# Side-chain replacements in a minibinder for a bacterial DUF433 protein

The target is a bacterial DUF433 domain-containing protein, with this sequence: MSAVTYAHIEPDEQGRPIVSGTRFKVRLIAQDHVAHGRDAEEIRRHHPGLTLGQIHSALAYYYDHKDEMDRDLEERHRRVDRLRAESASEESPGRRRLRERGLIP

We start from this 65-residue minibinder: QSIREYEWRVFFDALSNKYEKSGKPLSKEEEKEIKLFQKLLEKKDFDKLEQEFDADELIEKLFKQ

Predicted structure:
């Protein structure tokens, strides 16, 4: 039958939920909420291009899909941690040279 | 440090390392990319970083090696 829909939320080309008319992923709103304990008003202050309606719809989407989205957030965090570990162990004179030329920090 | 700052600093370090490992001089486009990334990261403009670099695409690129 008809799928559940959310005002202000639509899938992107890969089926990931975004705020309609933007490239802003629902995952980023969920991350602010879960990781920092931010409510909708605080999220809006950190993302002034979003409306409270958009944020509340994203949070509703998050809570309706909580188990899946929590798993996705945890997996992303693990992947980022792996990148950090690999980058730290690979620092070389060449990377230092890029830093010296002002091309990286 | 916010989680967004942590993630984008990791992405920047990984991208910089990937360019260094190539052994080639950076193209002018790659130099412009790195300078923009650094500027936005110093400003902590994470929404602009996401707009310019799309974190999901960047992660896949960085894990491809």
């Amino acid at each position: 039958m008809s799928a559940v829909t959310y005002a202000h939320i639509e899938p992107d080309e890969q089926g990931r939920p975004i705020v309609s008319g933007t490239r802003f992923k629902v995952r980023l709103i969920a991350q602010d909420h879960v990781a920092h304990g931010r409510d909708a008003e605080e999220i809006r202050r950190h993302h002034p291009g979003l409306t409270l309606g958009q944020i509340h719809s994203a949070l509703a989407y998050y809570y309706d899909h909580k188990d899946e989205m929590d798993r996705d957030l945890e997996e992303r965090h693990r992947r980022v941690d792996r990148l950090r570990a690999e980058s730290a162990s690979e620092e070389s004179p060449g990377r230092r040279r890029l830093r010296e030329r002002g091309l990286i920090p | 440090q916010s989680i967004r700052e942590y993630e984008w600093r990791v992405f920047f370090d990984a991208l910089s390392n990937k360019y260094e490992k190539s052994g080639k001089p950076l193209s002018k486009e790659e130099e412009k990319e790195i300078k923009l990334f650094q500027k936005l990261l110093e400003k902590k403009d994470f929404d602009k970083l996401e707009q310019e670099f799309d974190a999901d695409e960047l992660i896949e690129k960085l894990f491809k090696q």

Every structure and every effect on binding here is inferred by computation, not observed in an experiment.

1. Under the binder replacements A14E and D47M, the interface is predicted to become much weaker. In the parent, our best design so far, D47 on helix 3 rests against target F24 and hydrogen-bonds to target H47. Methionine keeps the F24 contact and reaches target G49, but gives up the hydrogen bond. On helix 1, E14 engages target L83 and S87, which alanine only grazed, while binder I3 loses its hold on target Q31 and H36. The lost bond to H47 is a plausible cost, though either replacement could be responsible.

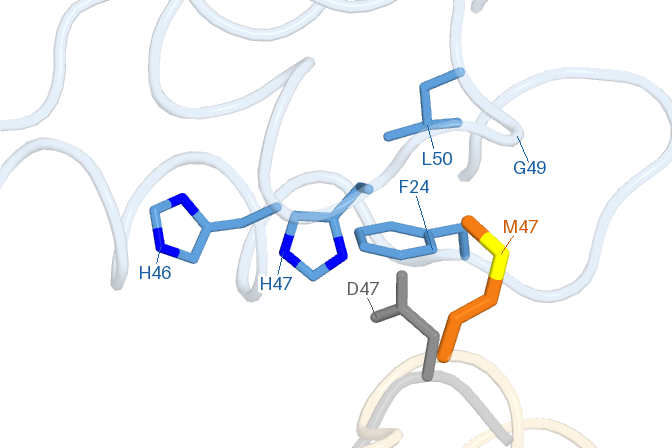
D47M, with the old side chain in gray, the new one in orange, and target residues including F24, H47 and G49 in blue. Here and below, any dashes link polar atoms that lie close in one sampled model; the text goes by what most predictions agree on, which may be fewer bonds.

2. For I3V, the computed verdict is affinity-neutral. Isoleucine, near the start of helix 1, lies against target Q31, A35 and H36. The shorter valine keeps the Q31 contact and the backbone hydrogen bond to H36, and elsewhere binder I59 slips off target R76. The extra reach of isoleucine seems to matter little, and we keep the parent.

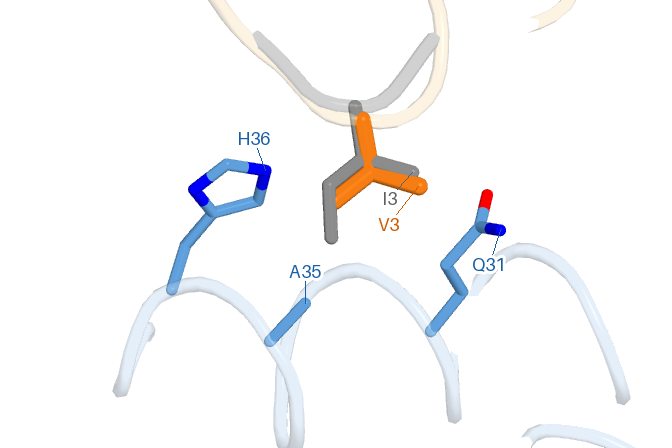
I3V beside target Q31, A35 and H36.

3. If R4V and I34V are built into the binder, the target is expected to find it an essentially unchanged partner. R4 on helix 1 only brushes target L28, Q31, D32 and H47, and valine brushes Q31 alone. Position 34 on helix 2 has no lasting contact in either form. Neither original side chain appears to have much to lose, and neither replacement is retained.

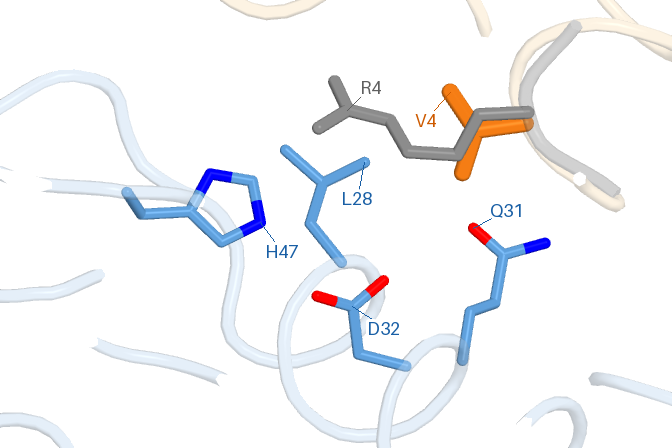
R4V with target L28, Q31, D32 and H47.

4. Given F12W and I59N, we would expect greatly diminished binding. F12 on helix 1 lies against target I104, whereas the bulkier tryptophan finds no stable contact. On helix 4, I59 leans on target R76, but the polar asparagine only skims R76 and R79, and neighboring binder E60 loses its salt bridge to target R79. Both sites give up packing, so we cannot assign the damage to just one.

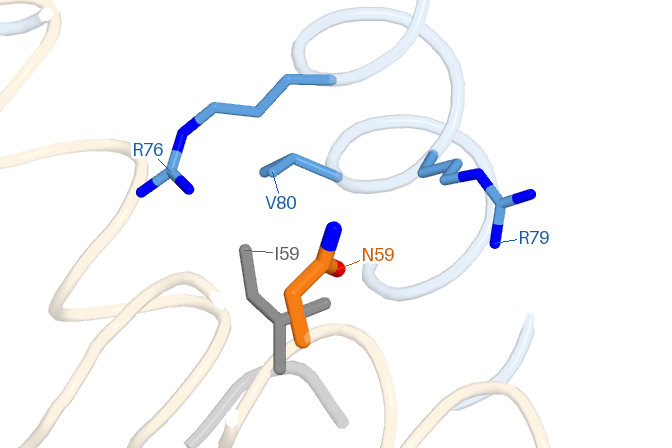
I59N near target R76, R79 and V80.

5. When E7R and E50T are modeled, the complex is strongly destabilized. In the parent, E7 on helix 1 pairs with target R76, hydrogen-bonds to Q31 and touches V80, while E50 on helix 3 pairs with target K25 and touches L28. This design cannot be placed reliably on the target, so we have no new contacts to inspect. Chemistry suggests a reason: both glutamates face positive charges, and the design reverses one charge and removes the other.

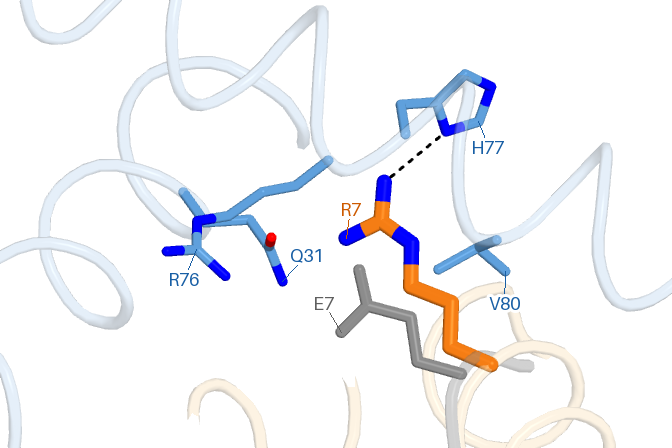
E7R with target Q31, R76, H77 and V80.

6. Under K21Q, the predicted interface becomes neither stronger nor weaker. The lysine on helix 1 has only a glancing encounter with target E90, and glutamine makes no persistent contact. Opposite charges that scarcely meet probably contribute little. The parent stays.

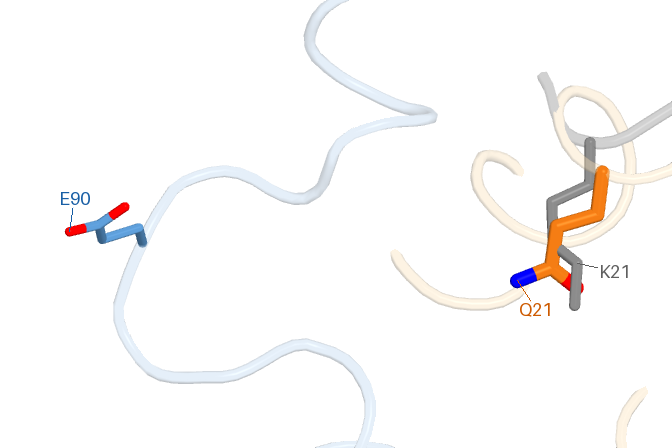
K21Q and target E90.

7. For I59V, the prediction is reduced affinity. The side chain on helix 4 stays hydrophobic and branched but loses a carbon, and its packing shifts from target R76 to R79. Arginine has a hydrocarbon stem as well as a charged tip, and isoleucine may fit along the stem of R76 better than valine can. With no accompanying replacement, this loss does trace to position 59.

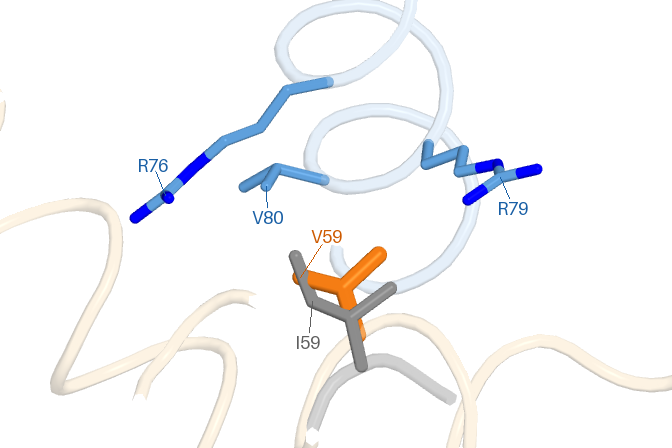
I59V beside target R76, R79 and V80.

8. If K21N is introduced, the target is predicted to hold the binder about as tightly as before. Asparagine, like glutamine, drops the faint contact with target E90. Nearby, binder N17 gains a hydrogen bond to target S92, and binder E20 gains salt bridges to target R97 and R101. These additions near the target's C-terminus bring no evident benefit, and the replacement is set aside.

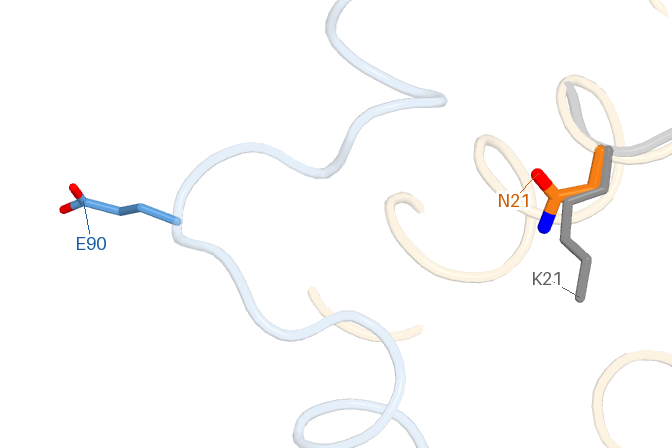
K21N and target E90.

9. Given Q38D, we would expect binding to be more or less unaltered. Glutamine on helix 2 lies against target I104 and P105, the very end of the chain, and the shorter aspartate reaches only I104. The P105 contact therefore looks dispensable. Our parent is still the starting design.

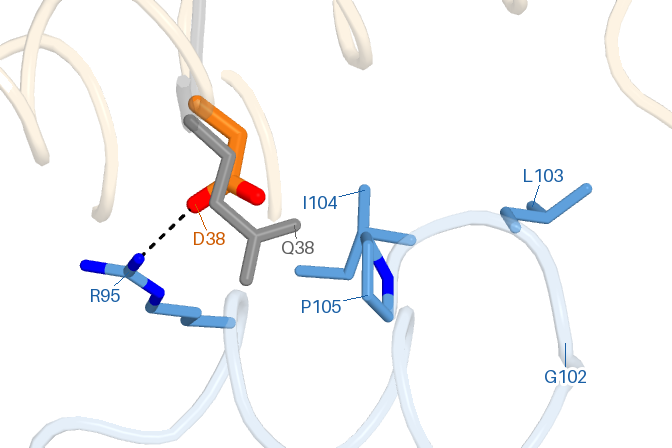
Q38D near target residues including I104 and P105.

10. When R4Q and K44G are modeled, the complex is stabilized. Glutamine at position 4 settles against target L28, which arginine merely grazed. Position 44, in a loop, has no regular contact before or after. Binder E7 gains packing against target R76, and binder N17 bonds to the backbone of target S87, although other contacts go, including the salt bridge from binder E50 to target K25. Both replacements remove positive charge, which may suit this arginine-rich site, and glycine may also ease the loop. We cannot separate their effects, and both pass into the new parent.

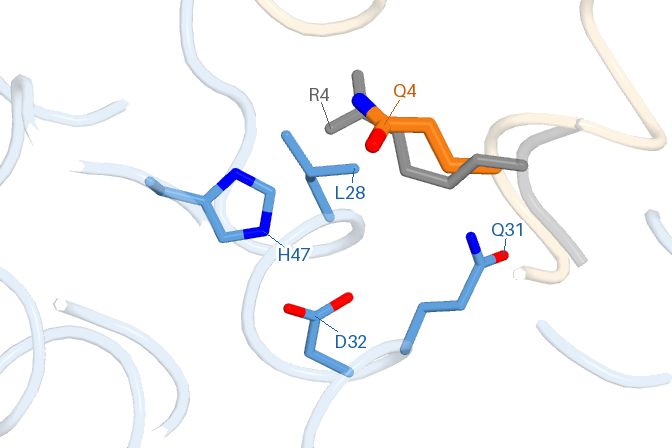
R4Q among target L28, Q31, D32 and H47.

11. Under D47V and A55Q, the modeled interface becomes far weaker. Aspartate 47 packs against target F24 and H47 and hydrogen-bonds to the histidine; valine cannot make that bond and hardly reaches H47. On helix 4, Q55 gains a hydrogen bond to target R27, but binder E7 loses its salt bridge and packing with target R76. As in design 1, a nonpolar residue at 47 accompanies a large setback, although crowding by glutamine could also contribute.

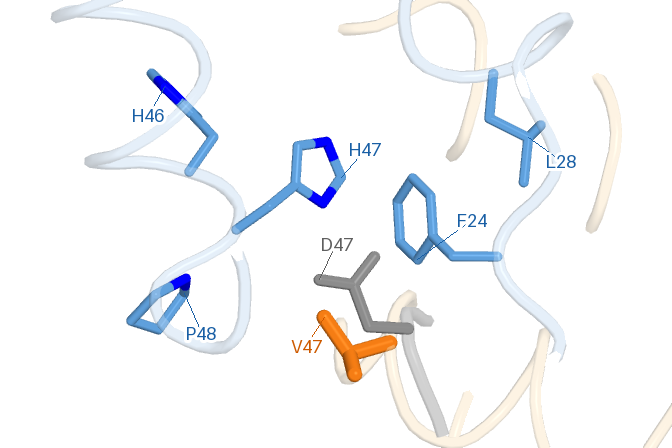
D47V with target F24, L28, H46 and H47.

12. For Q4R with Q51M, the computed effect is affinity-reducing. Restoring arginine loosens the contact with target L28, and adjacent binder I3 loses its backbone hydrogen bond to target H36. On helix 3, methionine packs against target R23 and F24 and keeps its own backbone bond to R23, but lacks the bond that glutamine makes to that residue's backbone. Binder E50 gains salt bridges to target K25 and R27, evidently without compensating. The result fits a preference for glutamine at 4, but does not isolate it.

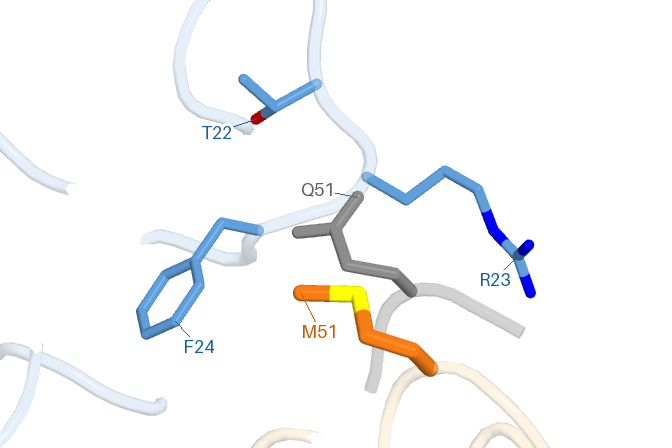
Q51M beside target T22, R23 and F24.

13. If I59Y is engineered in, the target is expected to find the binder a looser partner. In this parent, isoleucine sits only lightly against target R76, R79 and V80. Tyrosine packs against R79 and hydrogen-bonds to it, yet binder E60 loses its salt bridge to the same arginine, and binder E7 loses its packing with target R76. The large ring may be making its contacts at the expense of others.

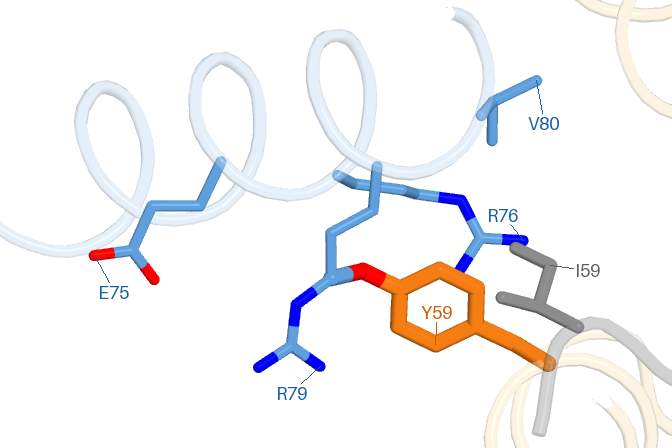
I59Y with target E75, R76, R79 and V80.

14. Given K61Y, we would expect improved binding. Neither lysine nor tyrosine at this helix 4 position stays in contact with the target, and the one gain is nearby, where binder I59 now meets target L83. The contacts do not really explain the result; a subtle shift of the helix or the removal of another positive charge might. Y61 joins Q4 and G44 in the parent.

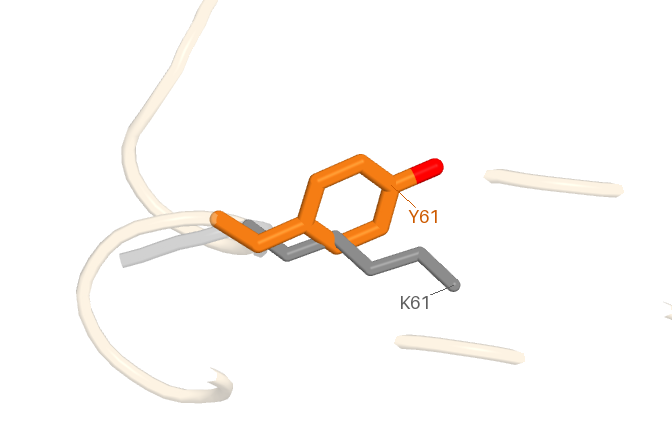
K61Y, with no target residue near enough to be drawn.

15. When D13K and D47T are modeled, the complex is destabilized. Position 13 on helix 1 only skims target S87 with either side chain. Threonine 47 preserves the contact with target F24 and the hydrogen bond to H47, but no longer packs against the histidine, and binder I59 leaves target L83. Together the replacements remove two acidic groups and add a basic one, so less favorable electrostatics is a reasonable inference. We keep both aspartates.

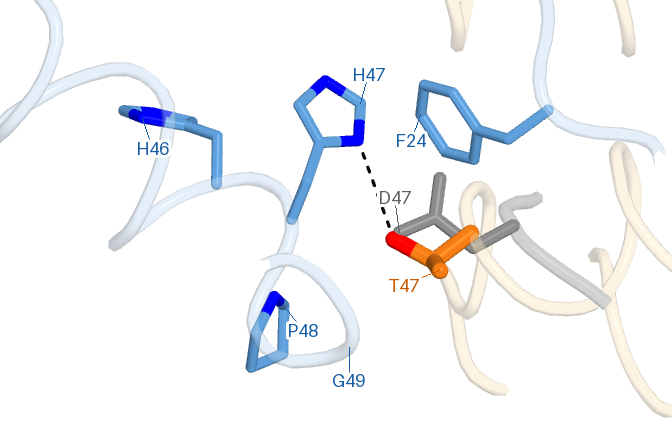
D47T near target F24, H46 and H47.

16. Under F53I and A55Y, the interface is predicted to weaken sharply. F53 on helix 3 just grazes target R23, and isoleucine loses even that. Tyrosine 55 lies against target R76, where alanine made only slight contact. Meanwhile the salt bridges from binder E7 to target R76 and from binder D56 to target K25 disappear. The ring may crowd this charged cluster, though losing F53 could also disturb the binder's own packing.

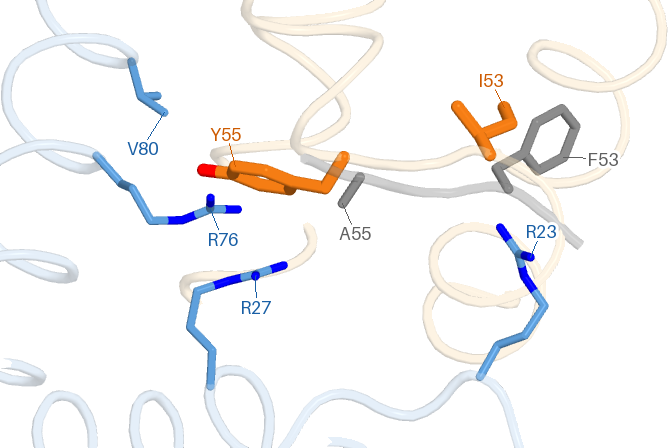
A55Y and F53I with target R23, R27, R76 and V80.

17. For A55S with F63E, the computed verdict is affinity-enhancing. Both sit on helix 4. Serine, scarcely larger than alanine, hydrogen-bonds to target R27 and R76 while leaving binder E7 paired with R76. Glutamate 63 trades phenylalanine's packing against target R79, R82 and L83 for a salt bridge to R79. Among the shifts on helix 1, binder Q4 leaves target L28 to bond with D32, and binder E7 regains its bond to target Q31. Both new side chains suit arginine partners, so either may drive the gain, and both are carried forward.

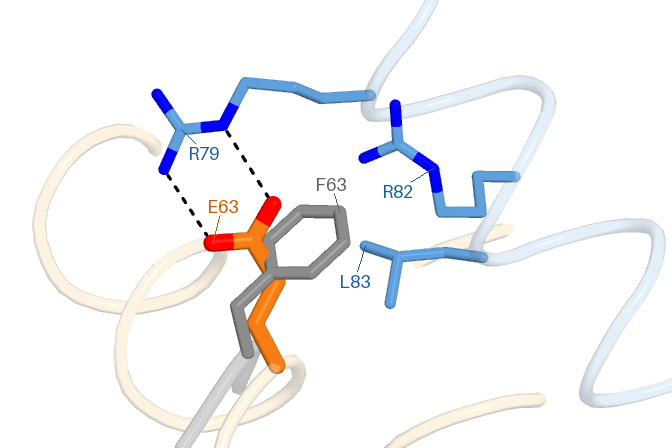
F63E beside target R79, R82 and L83.

18. If E20I is added, the target is predicted to find the binder much the same partner. Glutamate on helix 1 rests against target P93, and isoleucine rests against the adjacent G94 instead. This looks like an even exchange at the edge of the interface, and the parent keeps E20.

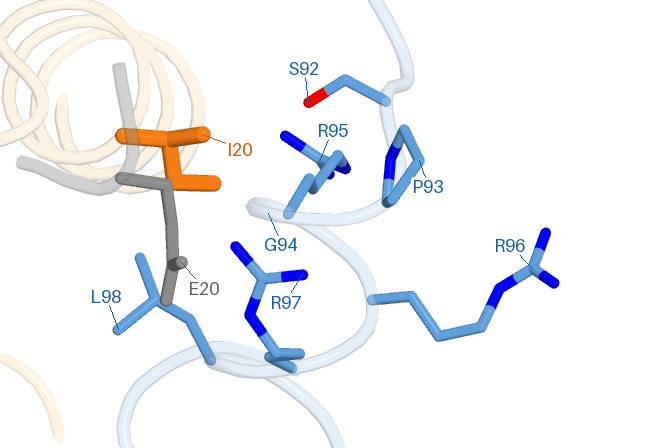
E20I alongside the target stretch from S92 to L98, including P93 and G94.

The best design overall is design 17, which carries R4Q, K44G, A55S, K61Y and F63E. It is predicted to bind far better than the starting design, and its interface is modeled with confidence.

Here is its sequence: QSIQEYEWRVFFDALSNKYEKSGKPLSKEEEKEIKLFQKLLEKGDFDKLEQEFDSDELIEYLEKQ

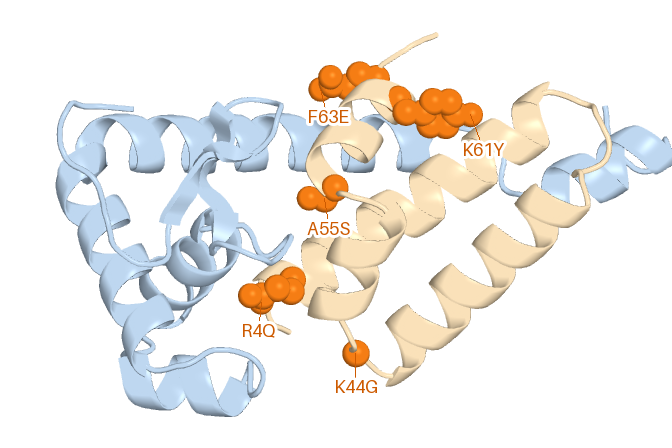
The whole final complex, with the target in pale blue, the binder in pale orange, and side chains that differ from the start as orange spheres.

So what does this target want from a binder? Above all, the predictions favor acidic and small polar side chains facing its basic residues. Binder D56 pairs with target R16, K25, R27 and R76, and binder E7, E50, D54 and E63 extend that network as far as target R79. D54 and D56 are never replaced, so their importance is inferred from the structure alone. At binder position 55, serine fits among the arginines, whereas glutamine and tyrosine each appear in much poorer designs that lose the salt bridge from E7. At 47, aspartate is favored against target F24 and H47, with the caveat that every alternative comes with a second replacement.

Beside the charges, the favored designs keep a hydrophobic patch, with binder Y6, V10, F11 and L62 covering the target surface around V80, L83 and R84. Binder position 59 prefers isoleucine to both the smaller valine and the larger tyrosine. At the start of helix 1, isoleucine or valine serves at 3, and glutamine at 4 offers hydrogen bonds to target D32 and H36. The replacements tried at binder 20, 21 and 38, facing the target's C-terminal stretch, make little difference.

Finally, the predictions argue against bulk at 55, nonpolar residues at 47, and stripping acidic groups from the charged network. Every improving design makes the binder's net charge more negative, but removing a positive charge is not sufficient, as the replacements of K21 show. The favored binder places its polar groups within reach of the target's arginines without displacing the partners those arginines already have.